Designing a nanobody against an Lcl C-terminal domain-containing protein

The surface this nanobody covers is a patch of strands bordered by a helix and several loops, with hydrophobic side chains lying among acidic ones. It belongs to the target, a bacterial Lcl C-terminal domain-containing protein. Every structure and effect described here is computed, not measured.

Target sequence: MSARFTVRKDILVLDKETGLMWQRGASSDRMMWPEGFAYVERLNQEAWGGFDDWRYPTQEELATLLTAEESRETGLYIDPVFGDQRCCWSSTEAEHHRAVYADFYYGDLYVVEQKYANYFVRAVRNA

Starting nanobody: EVQLVESGGGLVQAGGSLRLSCAASGFTSNNYGMGWYRQAPGKQRVVVASIFTSSLTYYANSVKGRFTISRDNAKNTVYLQMNSLKPEDTAVYYCARSLGFRGGIVESWGQGTQVTVSS

Modelled complex:
């Protein structure tokens, strides 16, 4: 357990460095980029984890989860307290119907045409 | 065709400053990773700074607080302001277009510009 992250209720991660709270896992299924908005809306309607202010993370927020070196435990560029989802969408749109996503296996952010990819969504809120 | 033309390199004393410019042509998108890489003699080419989309920036730890990357979209030009230069900053500096935010796969390279920092 790192000094930066605190697990709450087994399903939440508080990031003490940024003041953000994340889903520990992510969505159960990969989805197309526009579907992420409906996913976050459902989390809020169901008060997932006891909260109704979940957001689709921005590229800036996702970038805070990228570590400098891969975890020896998981091989991913994200703290192992999180689930092992490889690719997660951000809410950040790019030109030509593209969107930004994080790939924790390569440890970077990329853009892709929205219609060509299905990725997980890890929702975030202000703690 | 994609072209990246660097300028602004040269010889400078330690503690000095330089501003590198990279004029890009053949593409008009701030949705690529644009950035500066450097290669010291006998070393691998490594990312120094990058700018992704319109405002998200990345800096290597060795240059944080000393270097600033910026972009002028009207001129299709990326800049690297290098302050408080040190002899270990001596390298060929390359402008690049890449897929990723922080030094992913590079799609296009400039020819490079030499920066030499004397003690």

Numbering runs sequentially along each chain, not by an antibody scheme. Every change is in the binder, and each variant is built on and compared with the running best, initially the starting nanobody.

What does N31Y/R102P do, in CDR1 and CDR3?

Prediction: The pair is expected to hurt greatly. Beforehand, binder N31 rests against target E95, while binder R102 touches target L66 and hydrogen-bonds with T67, G107 and D108. The variant cannot be placed reliably on the target, and the two changes cannot be judged separately.

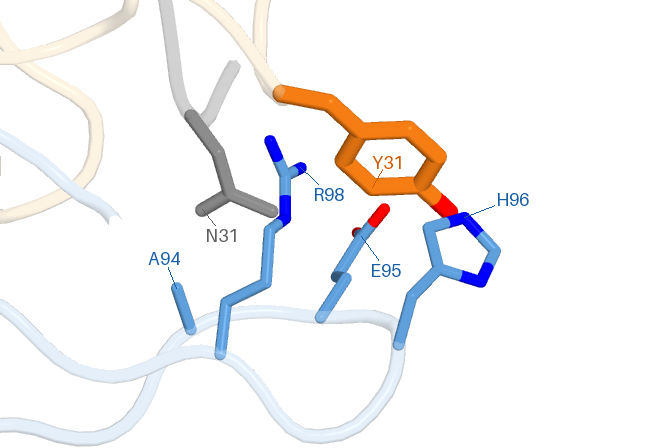
N31Y laid onto the earlier pose near target A94, E95, H96 and R98, with the old side chain gray, the new one orange and the target blue. The close-ups each come from a single predicted structure, whose polar contacts are dashed; the text follows the consensus of the predictions, so the two can differ.

How does S54G fare in CDR2?

Prediction: It is expected to help, and becomes the running best. Serine makes no lasting contact, whereas glycine grazes target Q59 and E60. Neighboring binder T53 now hydrogen-bonds to Q59 through its backbone instead of its side chain, so glycine may let the loop settle differently.

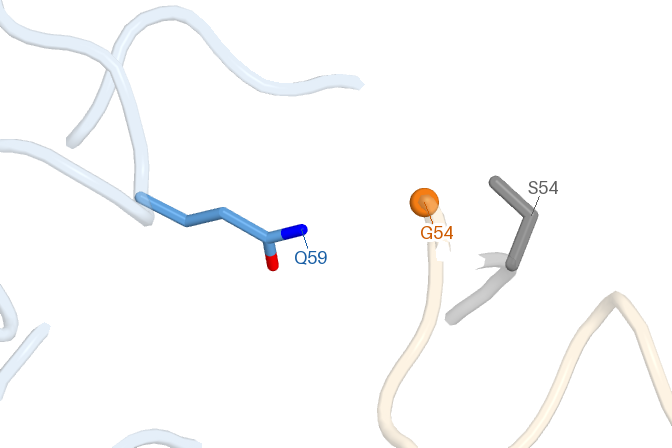
S54G beside target Q59.

What about F52T, also in CDR2?

Prediction: This change is expected to hurt badly. The phenylalanine lies against target V100, L109, Y110 and V111, and with threonine no dependable arrangement emerges. A small polar side chain probably cannot cover this hydrophobic patch.

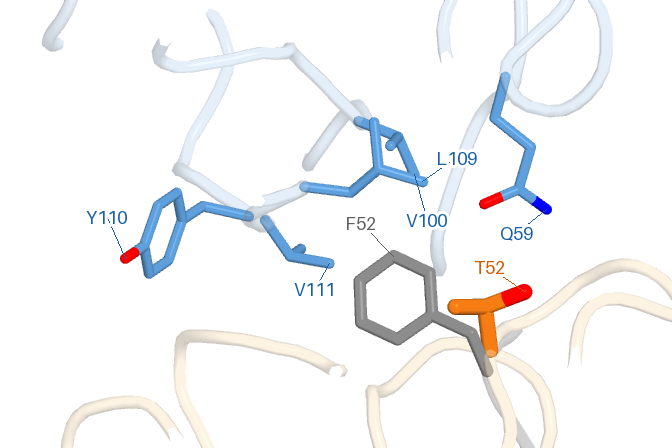
F52T with target V100, L109, Y110 and V111.

What happens with F101W in CDR3?

Prediction: Tryptophan is expected to help and is carried forward. It keeps phenylalanine's backbone hydrogen bonds to target D108 and L109 and its packing against L109, and also reaches A63 and L66. Binder R102 gives up its contact with L66, but the larger ring plausibly fills the space between helix and strand better.

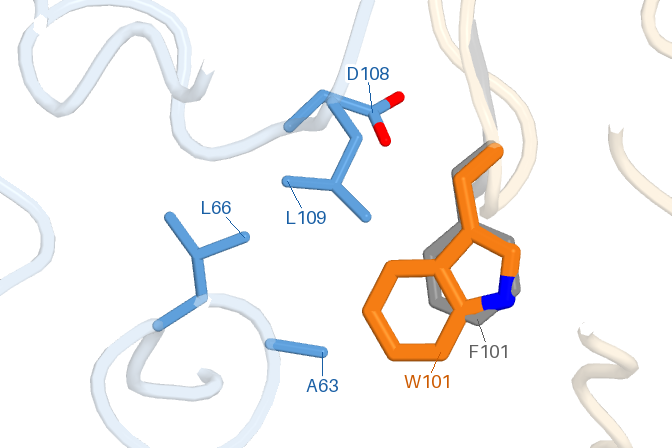
F101W among target A63, L66, D108 and L109.

And R102W, one position along?

Prediction: Here tryptophan is expected to hurt severely. Arginine's side chain hydrogen-bonds to the backbone of target T67 and G107, and its own backbone bonds to D108. The variant has no trustworthy placement, perhaps because a rigid ring cannot bridge those backbone groups.

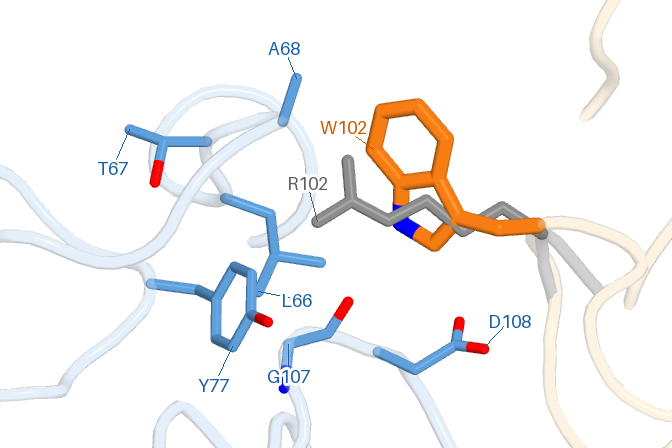
R102W near target T67, Y77, G107 and D108.

How does L56I compare, in CDR2?

Prediction: It is expected to hurt. Leucine leans on target Q59, and isoleucine on both Q59 and E60, so the contacts alone do not explain the decline.

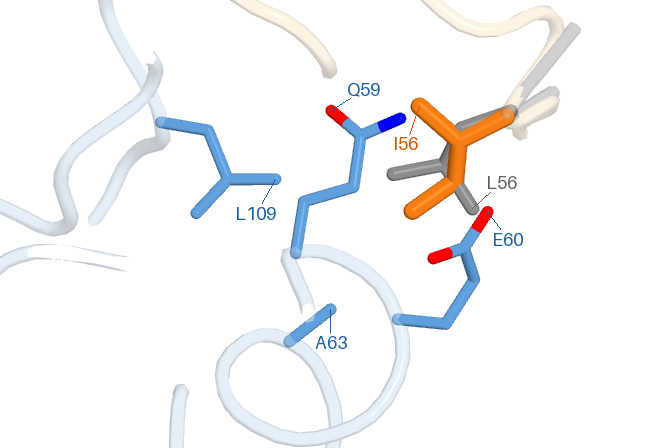
L56I with target Q59, E60, A63 and L109.

What is the effect of N31D in CDR1?

Prediction: Little difference is expected, and the running best keeps asparagine. Aspartate preserves a backbone hydrogen bond to target R98, but trades the hydrogen bond and packing with E95 for a negative charge close to that glutamate. This looks unfavorable, so the even result suggests that the side-chain contact contributes little.

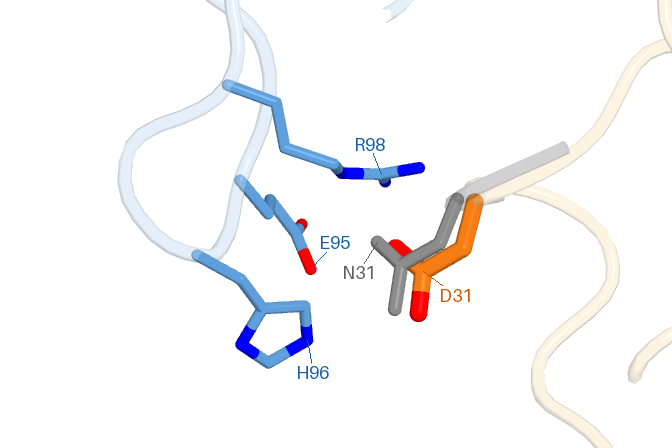
N31D beside target E95, H96 and R98.

What does L99M do in CDR3?

Prediction: It is expected to be roughly neutral and is not kept. Leucine only brushes target L109 and Y110. Methionine sits more fully against Y110, and binder F52 picks up target V111, but these extra contacts bring no clear benefit.

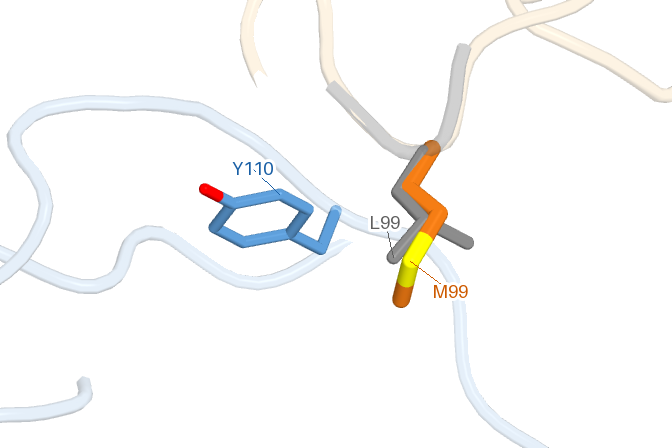
L99M next to target Y110.

How does R102Y fare?

Prediction: Tyrosine is expected to hurt greatly. Where arginine bonds to the backbone of target T67 and G107, this variant yields no reliable complex. A single hydroxyl on a stiff ring seems a poor substitute for arginine's several hydrogen-bond donors.

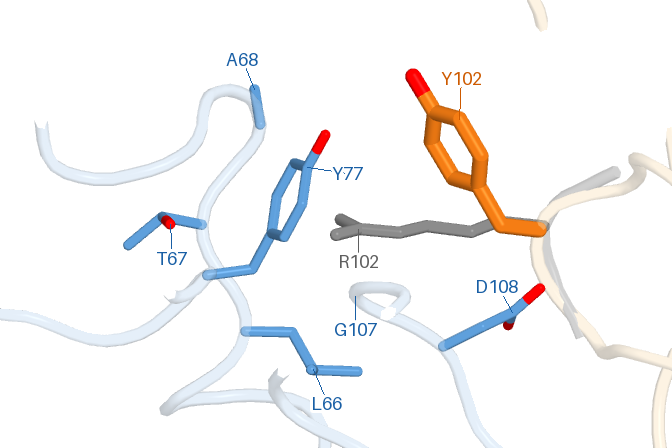
R102Y near target T67, Y77, G107 and D108.

What about R102F?

Prediction: This too is expected to hurt badly, and the binder's position is again uncertain. Phenylalanine's side chain has no donor for target T67 or G107, which supports the idea that the site favors polar reach over aromatic bulk.

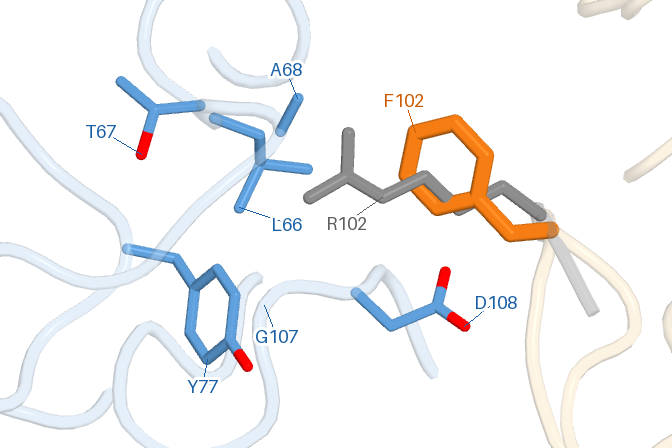
R102F with target T67, Y77, G107 and D108.

What follows from T53V in CDR2?

Prediction: Valine is expected to help, and joins the running best. The backbone hydrogen bond to target Q59 remains, the side chain now nestles against A94 and V100, and binder F52 gains contact with target V111. Replacing a hydroxyl with a methyl preserves the shape and likely suits these nonpolar neighbors better.

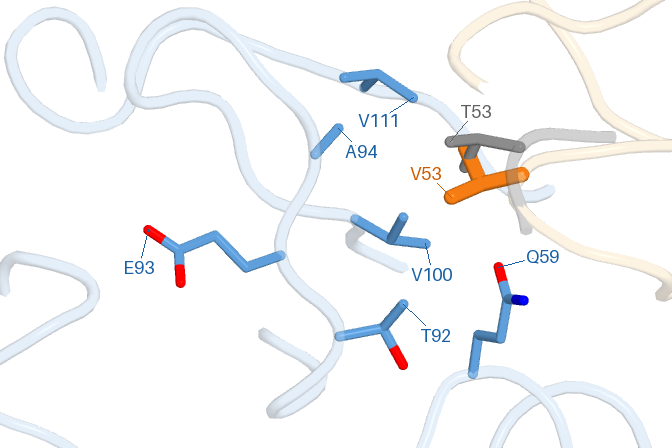
T53V among target Q59, A94, V100 and V111.

How does R102Q compare?

Prediction: Glutamine is expected to hurt, so arginine stays. It retains the hydrogen bonds to target G107 and D108 and adds packing against D108, but loses the bond to the T67 backbone. The shorter, uncharged side chain apparently does only part of arginine's job.

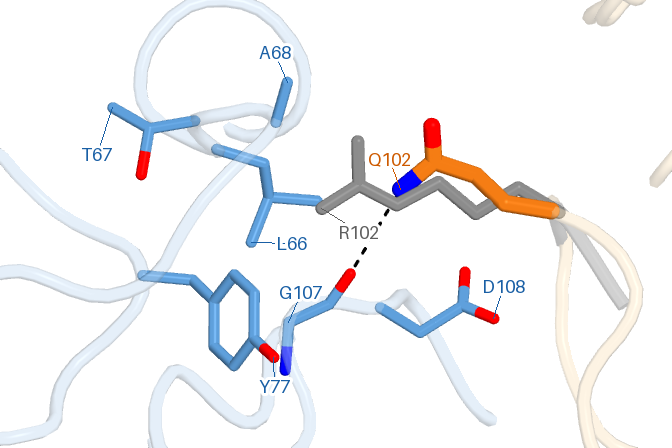
R102Q near target T67, G107 and D108.

What does L56V do?

Prediction: It is expected to hurt severely. Like isoleucine, valine touches target Q59 and E60 where leucine touches Q59, so no lost contact accounts for the result. Both replacements branch right next to the backbone, which may fit this part of CDR2 poorly.

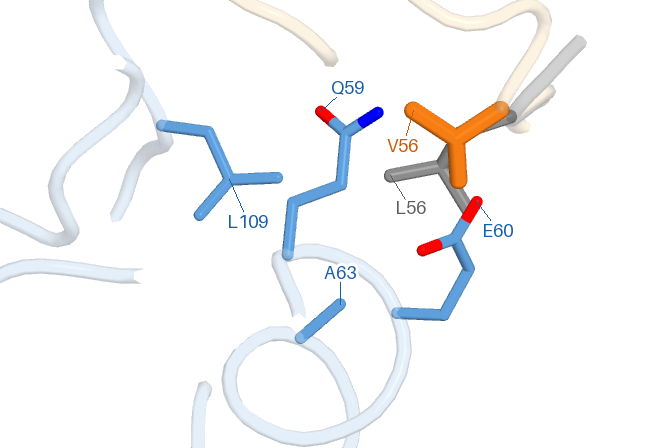
L56V with target Q59, E60, A63 and L109.

What happens with G104S/I105R in CDR3?

Prediction: Together they are expected to help, and both are carried forward. Just before the change, neither position holds a consistent contact. Serine now packs against target D108, hydrogen-bonds to it through both backbone and side chain, and bonds to Y110 as well, while arginine lies against Y110. Elsewhere, binder N31 exchanges its bonds to the target's E95 side chain and R98 for one to the E95 backbone. Fuller coverage of D108 and Y110 may explain the gain, though neither change can be credited alone.

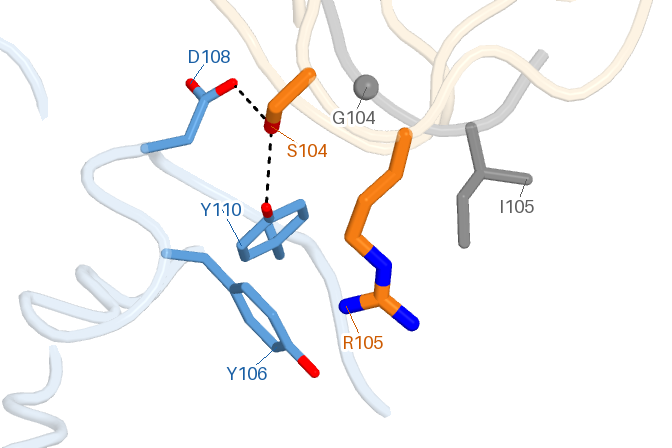
G104S/I105R beside target Y106, D108 and Y110.

What is the effect of F52Y?

Prediction: The added hydroxyl is expected to hurt greatly. Tyrosine still contacts target L109, Y110 and V111, and even hydrogen-bonds to the backbone of L109 and V111, but it loses phenylalanine's contact with V100. Burying a polar group or shifting the ring may cost more than the new bonds return.

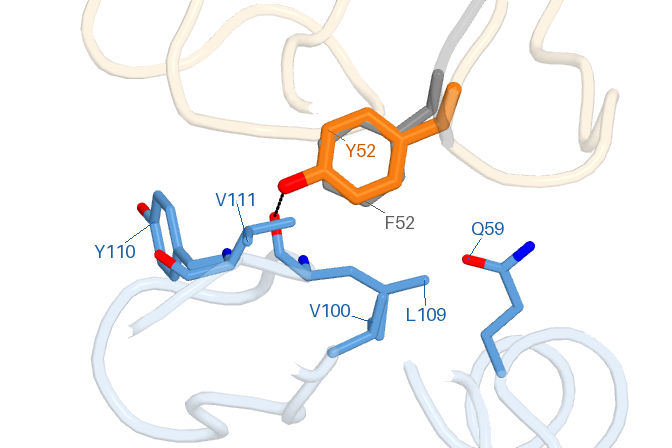
F52Y with target V100, L109, Y110 and V111.

How does L56Y/S104N fare, in CDR2 and CDR3?

Prediction: The combination is expected to hurt and is not kept. Tyrosine adds target A63 and L109 to leucine's contacts with Q59 and E60. Asparagine keeps the packing and backbone bond with target D108, but swaps serine's side-chain bonds to D108 and Y110 for bonds to the backbone of Y106 and G107. Binder G103 gains a bond to target D108, binder N31 bonds to target R98 instead of E95, and binder F52 loses target V111. With so much shifting, the decline cannot be assigned to either change.

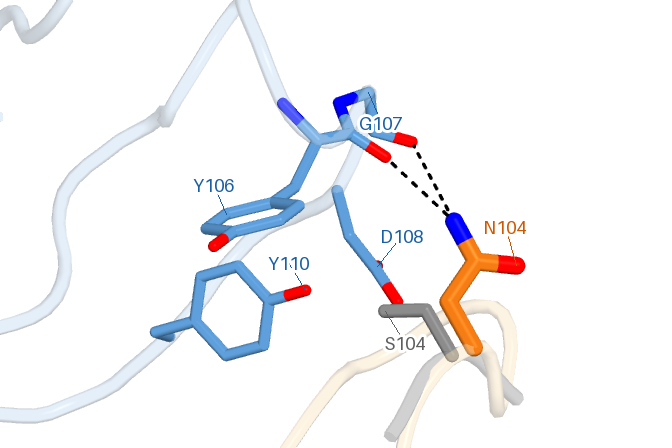
S104N near target Y106, G107, D108 and Y110.

The best design overall carries T53V/S54G/F101W/G104S/I105R. It is predicted to be far better than the start, with a confidently modelled interface.

Final nanobody: EVQLVESGGGLVQAGGSLRLSCAASGFTSNNYGMGWYRQAPGKQRVVVASIFVGSLTYYANSVKGRFTISRDNAKNTVYLQMNSLKPEDTAVYYCARSLGWRGSRVESWGQGTQVTVSS

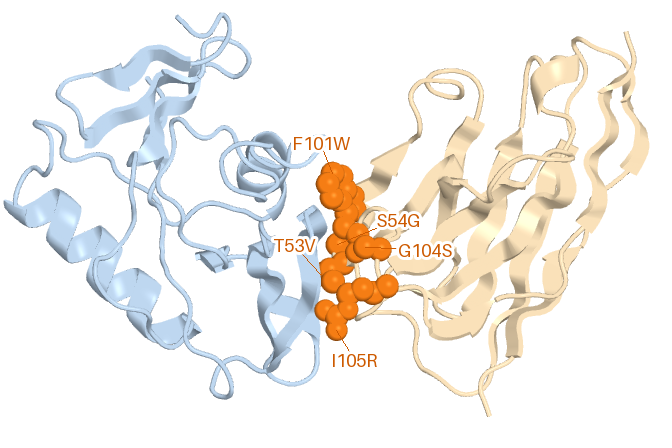
The whole final complex, with the target pale blue, the binder pale orange and side chains that differ from the start as orange spheres.

Against this target, the predictions favor nonpolar side chains over the hydrophobic patch: phenylalanine at binder position 52 against target V100 and L109 to V111, valine at 53 against A94 and V100, and tryptophan at 101 against A63, L66 and L109. Beside target Q59 and E60, they favor glycine at binder position 54 and leucine at 56.

They also favor a polar network from CDR3, with backbone hydrogen bonds to target D108 and L109 and arginine at binder position 102 bridging the backbone of target T67 and G107. Binder S104 and R105, favored as a pair, cover target D108 and Y110. N31D and L99M appear tolerated but offer no gain.

The predictions argue against aromatic rings or glutamine at binder position 102, threonine or tyrosine at 52, and isoleucine or valine at 56, as well as the pairs N31Y/R102P and L56Y/S104N. Added contacts alone are a poor guide here, since several variants gain them and are still expected to hurt.